Side-chain replacements in a minibinder for a Bacteroidales acyl-CoA thioester hydrolase

The target is an acyl-CoA thioester hydrolase from Bacteroidales.

Target sequence: MQDMIFKHTLPVQLRFNDIDALGHVNNSIYFTFYDLGKARYFEDVKRSPINWNDADLVIANINANFLLPVFMHEKIAVQTATISIGNKSLKVAQRIINIETKEIKATCETILVGFDVKTSSAKEISDAWREAISFYEERDFSKKPQIRPE

Starting binder sequence: SPEERFNPLNILFKQAVDLAFAIRNAKDPDEKEELLQIAKRFVEKAKEEGITDSKIQFVLRVLKARAKENGIKLPGQ

Predicted structure:
Amino acid sequence: MQDMIFKHTLPVQLRFNDIDALGHVNNSIYFTFYDLGKARYFEDVKRSPINWNDADLVIANINANFLLPVFMHEKIAVQTATISIGNKSLKVAQRIINIETKEIKATCETILVGFDVKTSSAKEISDAWREAISFYEERDFSKKPQIRPE
Amino acid sequence: SPEERFNPLNILFKQAVDLAFAIRNAKDPDEKEELLQIAKRFVEKAKEEGITDSKIQFVLRVLKARAKENGIKLPGQ
């Protein structure tokens, strides 16, 4: 169970087709929720709509844990936060919670890579992204020299 | 927490962050210059008041970098 502070919460709506024959959310649908959560998180962090023409970030790895089943009438949300930012990558933590009970249903860690669509190659995470994420998370993710007392 | 929303340092932080976004998004050079002068004053006031809050210091560093890129001198430079 993560000790991270999650400042971003997106309620998600369960649909009839999201539920399997056993009456609980199909595990594959959790990744749809994570994608919605990441999209809204980055839109809110950058304060602009996501533009696929600027394909700055692509998913390189997803590691997920399914802790508890989600049932048809539960009110659930996806929470998203940034764990770390490297030179060309960033790591995002997500979890699915029941809004009413605060019960954690599932967790996910995603590695995203800065990506140049035209060259199909990795690129540095921009200063704009580093600043925006640092502001939102209230954590210093900059690559600049350590803050020095004056 | 709800208590942090009313903290004067949190209000100052949000104002500084809004300013940082406004400077980055400004397309009119004259508007950008005005925003950078506001940023200069913001940095000067924070120094005069001895603000050491780490998240505010981070935003001040960003504002200083934007001013330097645009040829605007800041306190201690």
């Amino acid at each position: 169970m993560q000790d991270m502070i999650f400042k971003h919460t997106l309620p998600v709506q369960l649909r009839f087709n999201d539920i399997d024959a056993l009456g609980h959310v199909n595990n594959s649908i959790y990744f749809t929720f994570y994608d919605l959560g990441k999209a809204r998180y980055f839109e809110d962090v950058k304060r602009s709509p996501i533009n696929w023409n600027d394909a700055d970030l692509v998913i390189a790895n997803i590691n997920a844990n399914f802790l508890l089943p989600v049932f048809m009438h539960e009110k659930i949300a996806v929470q998203t936060a940034t764990i770390s930012i490297g030179n060309k990558s960033l790591k995002v933590a997500q979890r699915i919670i029941n809004i009413e009970t605060k019960e954690i249903k599932a967790t996910c860690e995603t590695i995203l890579v800065g990506f140049d669509v035209k060259t199909s190659s990795a690129k540095e995470i921009s200063d704009a992204w580093r600043e925006a994420i640092s502001f939102y998370e209230e954590r210093d993710f900059s690559k600049k020299p350590q803050i020095r007392p004056e | 927490s709800p208590e942090e929303r009313f903290n004067p340092l949190n209000i100052l932080f949000k104002q500084a962050v809004d300013l940082a976004f406004a400077i980055r998004n400004a397309k009119d050079p004259d508007e950008k210059e005005e925003l950078l002068q506001i940023a200069k004053r913001f940095v000067e006031k924070a120094k005069e008041e001895g603000i050491t809050d780490s998240k505010i210091q981070f935003v001040l560093r960003v504002l200083k970098a934007r001013a330097k890129e645009n040829g605007i001198k800041l306190p201690g430079q």

Every structure and binding outcome here comes from computation, not measurement.

The first candidate carries K14→Q in the binder's first helix, and the replacement is predicted to be tolerated. K14 has no stable contact with the target, and glutamine only grazes the target's R47 and E138, so the charge seems to matter little. The template, meaning the best design so far, remains the starting sequence.

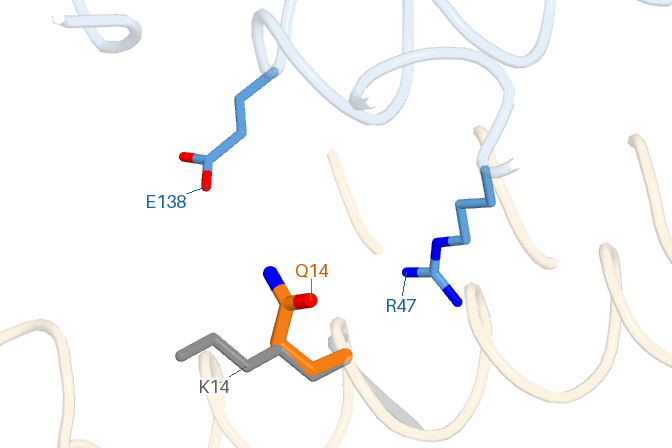
K14→Q near target R47 and E138, with the old side chain gray, the new one orange and target residues blue. Each close-up shows one of several predicted models, with close polar atoms joined by dashes; the discussion ignores those that don't recur across predictions.

V17→P, in the same helix, is predicted to be severely damaging. The valine rests against the target's F135, whereas the proline version has no reliable bound arrangement. Proline lacks the backbone NH that a helix uses for hydrogen bonding, so it may distort the helix as well as alter that hydrophobic contact.

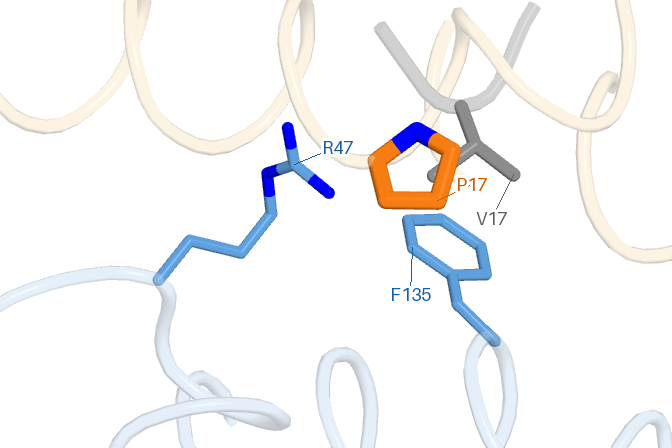
V17→P with target R47 and F135.

With D18→E, A20→L and R66→L together, the candidate ranks far lower. In the template, D18 forms a salt bridge with target R47, A20 touches target F135, and R66 in the third helix pairs with target E131. No convincing complex is found after the changes. Lengthening the acid, crowding the alanine's space and removing a positive charge could each contribute.

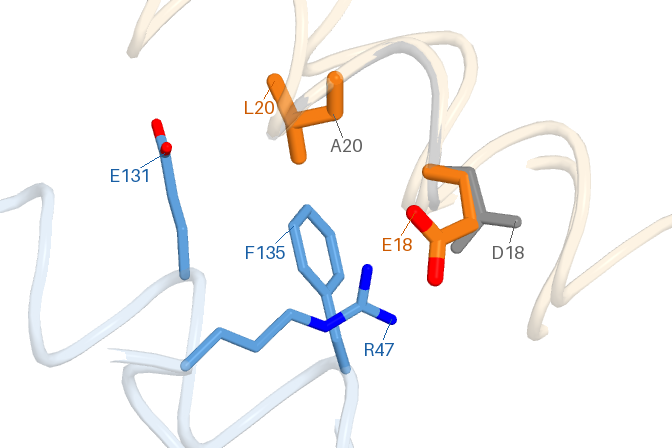
D18→E and A20→L overlaid on the earlier pose, with target R47, E131 and F135.

Combining L9→D with K14→Q leaves the ranking essentially unchanged. Binder position 9 lies in a loop and makes no lasting target contact as either leucine or aspartate, while Q14 just brushes target R47. Neither replacement is kept.

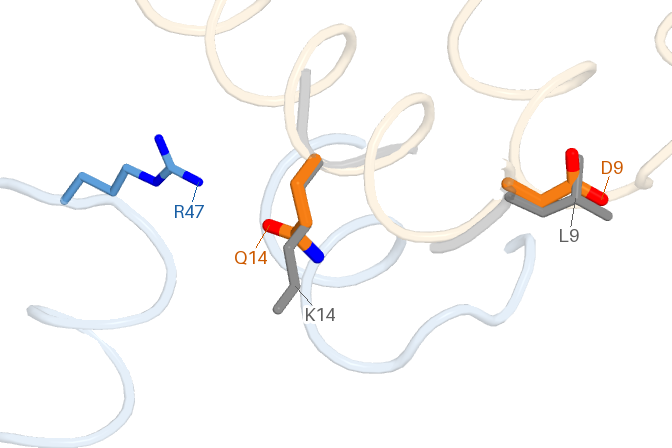
K14→Q and L9→D with target R47.

The calculation strongly disfavors V17→T, F21→D and R61→Q as a set. V17 and F21 both lie against target F135, with F21 also reaching R47 and A132, and the binder's R61 forms a salt bridge with target D140. The candidate cannot be placed with confidence. Putting polar groups against an aromatic ring is probably costly, though the lost arginine could matter too.

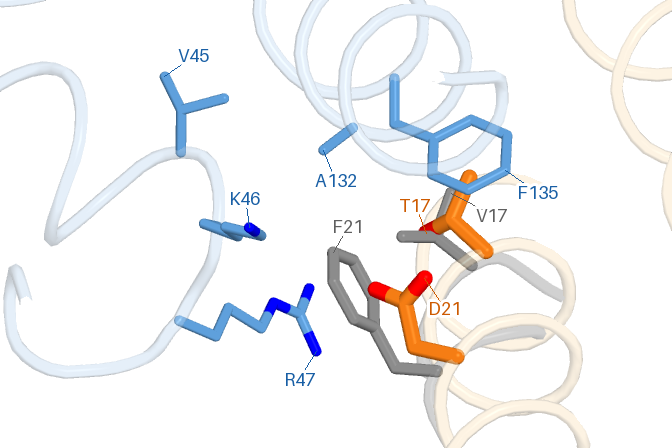
F21→D and V17→T overlaid on the earlier pose, with target V45, K46, R47, A132 and F135.

Next come L12→S, F13→Y and P75→E, and the modelled interface improves. Loop positions 12 and 75 have no persistent target contact before or after. F13, in the first helix, sits against target F135 and E138; the tyrosine keeps the E138 contact and hydrogen bonds to the backbone of F135. That bond is a plausible source of the gain, although the loop changes are not tested separately. All three replacements enter the template.

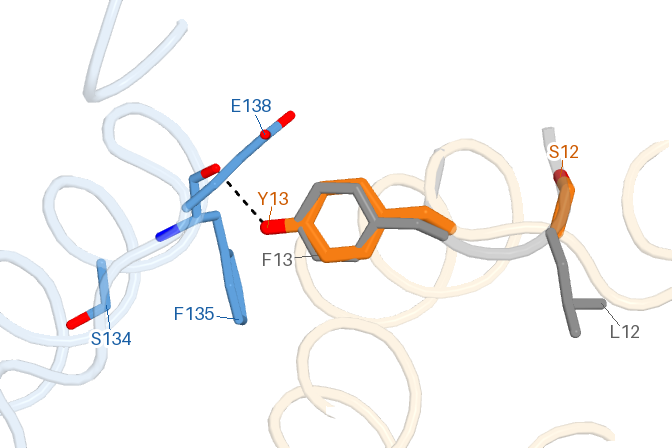
F13→Y and L12→S with target S134, F135 and E138.

A candidate with Y13→F, K55→L and R66→I is a poorer predicted binder. Phenylalanine still touches target E138 but loses the backbone hydrogen bond. Leucine at 55, in the third helix, also touches E138 but cannot keep the lysine's salt bridge, and isoleucine at 66 gives up the pairing with target E131. The binder's R24 also loses contact with target A128. The pattern suggests that hydrophobic contact does not make up for these polar interactions taken together, and the template stays.

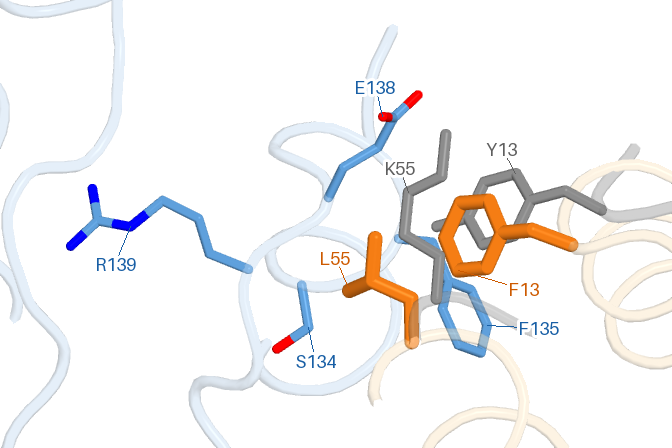
Y13→F and K55→L with target S134, F135, E138 and R139.

When F21→L is paired with V62→L, the modelled interface deteriorates sharply. The template's F21 spans target K46, R47, A132 and F135, while V62 meets E131 and F135 from the third helix. No dependable pose remains. Both new residues are hydrophobic, so shape is the likely issue: leucine offers less surface than a phenyl ring and takes more room than valine.

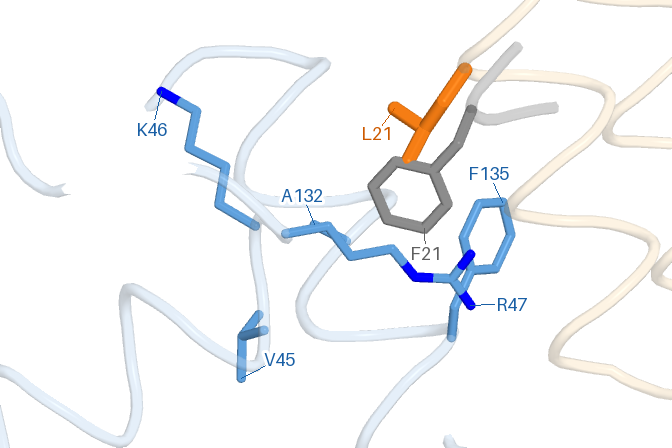
F21→L overlaid on the earlier pose, with target V45, K46, R47, A132 and F135.

Y13→F with V17→Y is predicted to be very damaging. It removes the hydroxyl that bonds to the target's F135 backbone and puts a large ring where valine meets that same residue. The binding mode becomes uncertain. Since earlier designs with F13 do hold a pose, crowding at 17 is the stronger suspect.

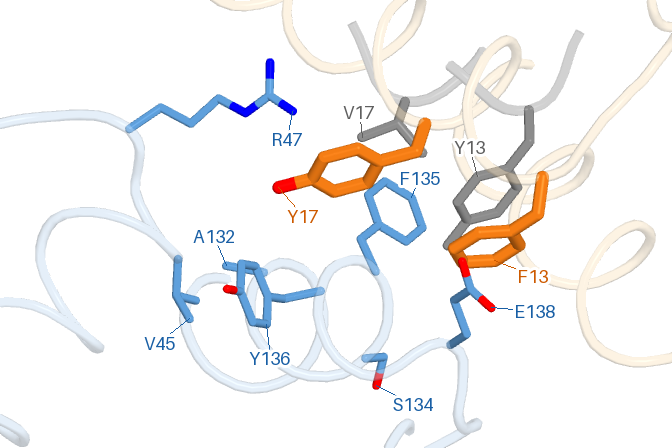
Y13→F and V17→Y with target R47, A132, F135, Y136 and E138.

The combination of V17→T, A20→L and K55→A ranks much lower, with no trustworthy complex. Threonine adds polarity and leucine adds bulk at positions that touch target F135, while alanine cannot reach for the salt bridge with target E138. A tight, nonpolar fit around F135 would explain this, but the individual effects cannot be separated.

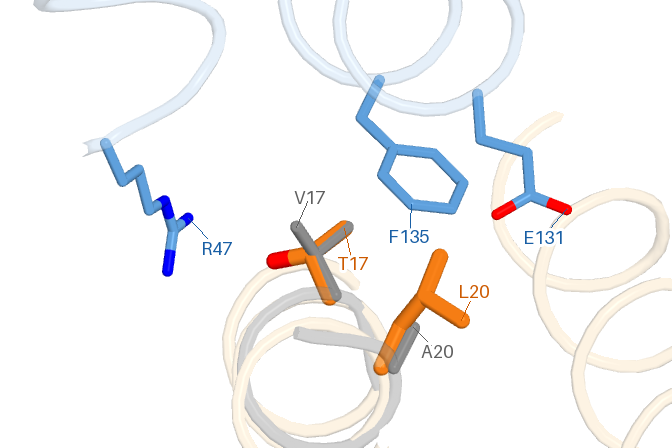
V17→T and A20→L overlaid on the earlier pose, with target R47, E131 and F135.

R24→K plus F58→Y gives a far poorer predicted binder. R24, in the first helix, lies against target A128 and pairs with E131; F58, in the third, covers target S134, F135 and D140. Although both replacements are conservative, the calculation finds no secure placement. Lysine may not reproduce arginine's reach and geometry, or there may be no room for the added hydroxyl at 58.

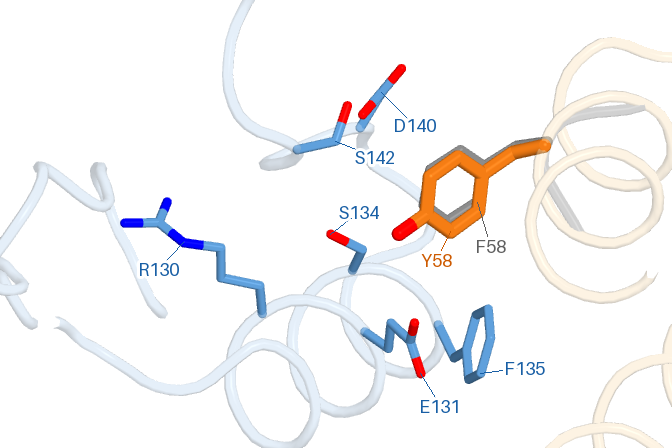
F58→Y overlaid on the earlier pose, with target E131, S134, F135 and D140.

Another candidate combines V17→T, F21→L and V62→I and is heavily disfavored by the calculation. All three original side chains touch target F135, and the altered binder has no well-defined pose. A hydroxyl, a lost ring and an extra carbon are modest changes individually, but together they presumably spoil the surface that fits around that phenylalanine.

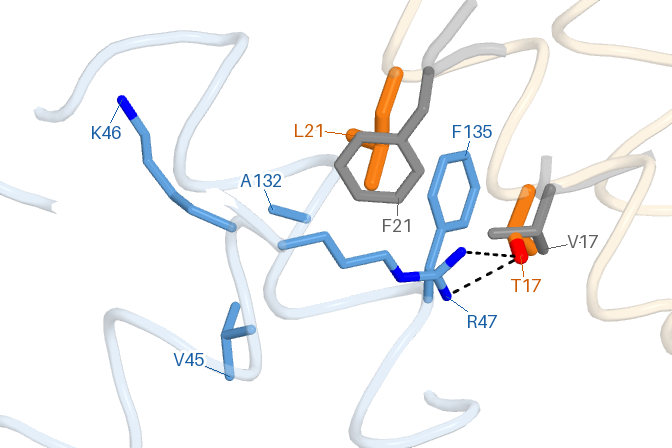
F21→L and V17→T with target V45, K46, R47, A132 and F135.

With V17→A, D18→P and F21→L, the modelled interface again deteriorates drastically, and no credible complex emerges. Two side chains facing target F135 shrink, and the aspartate that pairs with target R47 disappears. The proline could also bend the first helix, so this says little about alanine or leucine alone.

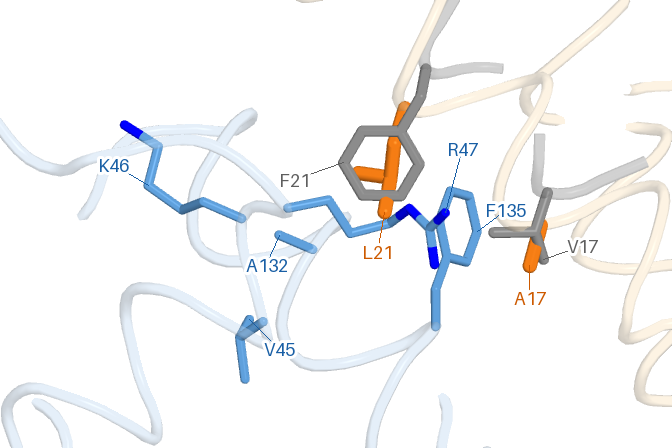
F21→L and V17→A with target V45, K46, R47, A132 and F135.

F21→Q, R24→K and K55→W together rank far below the template. Glutamine replaces the ring lying across target K46, R47, A132 and F135, lysine alters the partner of target E131, and tryptophan puts uncharged bulk beside target E138. Without a reliable pose, the cause stays open, although losing the ring at 21 is a reasonable suspect.

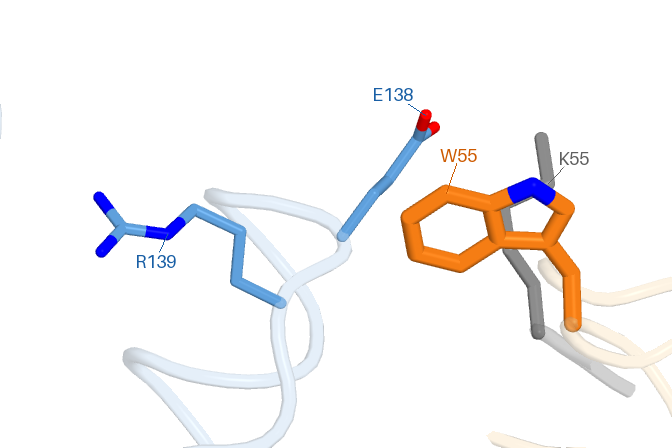
K55→W overlaid on the earlier pose, with target E138 and R139.

The pair S1→G and A16→L is predicted to be advantageous. Position 1 is the binder's N-terminus and position 16 is in its first helix, and neither makes a sustained target contact in either form. The contacts therefore do not explain the gain; leucine might help the binder's own packing. Both replacements are carried forward.

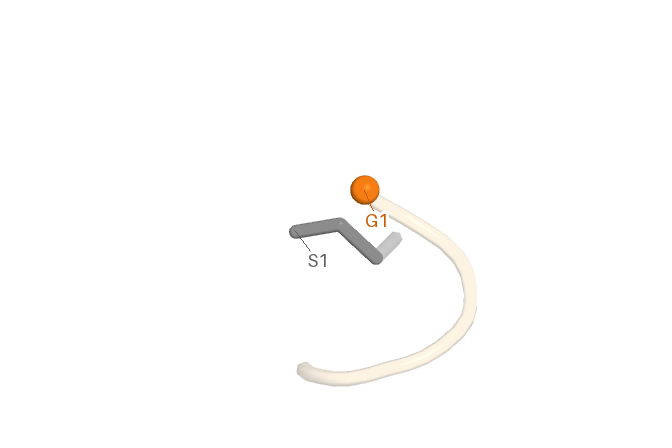
S1→G, with no target residue close enough to be drawn.

L63→F, alone in the third helix, yields a better predicted binder. Neither side chain holds a contact with the target, but elsewhere the binder's Y13 now packs against target F135, while K55 loses its salt bridge to E138 and still touches that residue. The larger ring may act indirectly by adjusting how the helices sit. Evidently the K55 salt bridge is not essential in this setting. This candidate becomes the template.

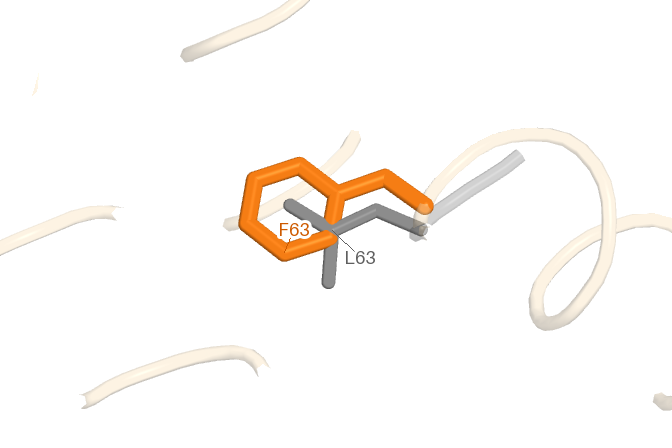
L63→F, with no target residue near enough to be shown.

Introducing Y13→R, K55→N and F58→I is predicted to be highly damaging. The aromatic rings at 13 and 58, both against target F135, are removed, and the side chain beside target E138 at 55 is shortened. The model no longer settles on a bound arrangement, plausibly because arginine and isoleucine cannot supply the same flat surfaces.

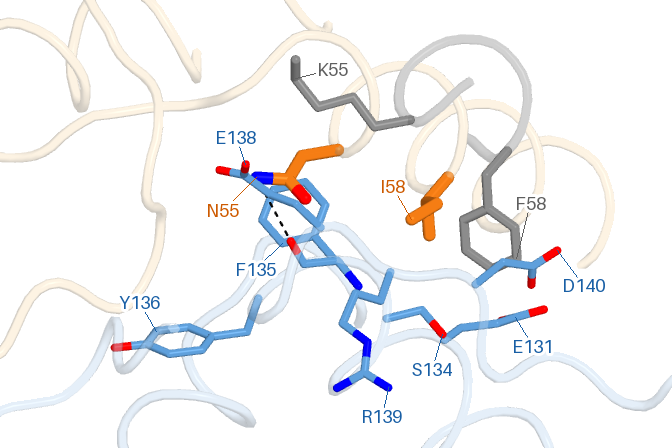
F58→I and K55→N with target E131, S134, F135, E138 and D140.

A candidate with R24→V and F58→L ranks much lower. Valine loses both the contact with target A128 and the salt bridge to E131. Leucine still touches target S134, F135 and D140, yet the binder's Y13 and F21 no longer pack against F135. K55 regains its salt bridge with target E138, which does not rescue the design. Either replacement might shift the binder enough to loosen its hold on F135, and neither is kept.

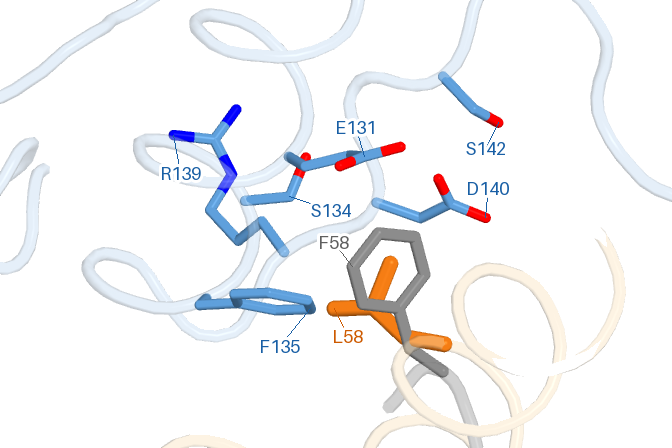
F58→L with target E131, S134, F135 and D140.

The best design overall carries S1→G, L12→S, F13→Y, A16→L, L63→F and P75→E. It ranks far higher than the starting binder and has a confidently predicted interface.

Final binder sequence: GPEERFNPLNISYKQLVDLAFAIRNAKDPDEKEELLQIAKRFVEKAKEEGITDSKIQFVLRVFKARAKENGIKLEGQ

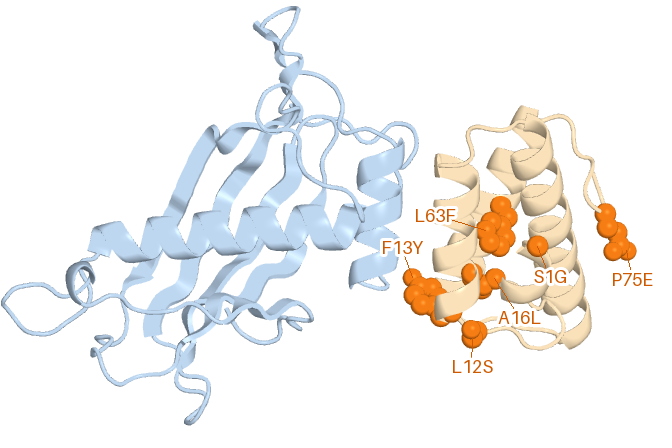
The final complex, with the target pale blue, the binder pale orange and side chains that differ from the start as orange spheres.

For this target, the predictions favor a close hydrophobic fit around F135, supplied by the binder's first and third helices. That means aromatic rings at binder positions 13, 21 and 58, compact valines at 17, 59 and 62, and a small alanine at 20. Tyrosine appears preferable at 13, where it adds a hydrogen bond to the target backbone. Around this patch, the favored designs keep complementary charges: binder D18 for target R47, R24 and R66 for E131, and R61 for D140. K55 lies against target E138, though its salt bridge seems dispensable. Larger hydrophobic residues at 16 and 63 accompany predicted gains without touching the target, while 9 and 14 tolerate the polar replacements tried.

The calculations argue against proline in the first helix, against polar groups, extra bulk or lost rings in the snug patch around F135, and against stripping the surrounding charges. Most of that evidence comes from combined replacements, and position 59 is never varied, so it supports the overall pattern more firmly than a rule for any single residue.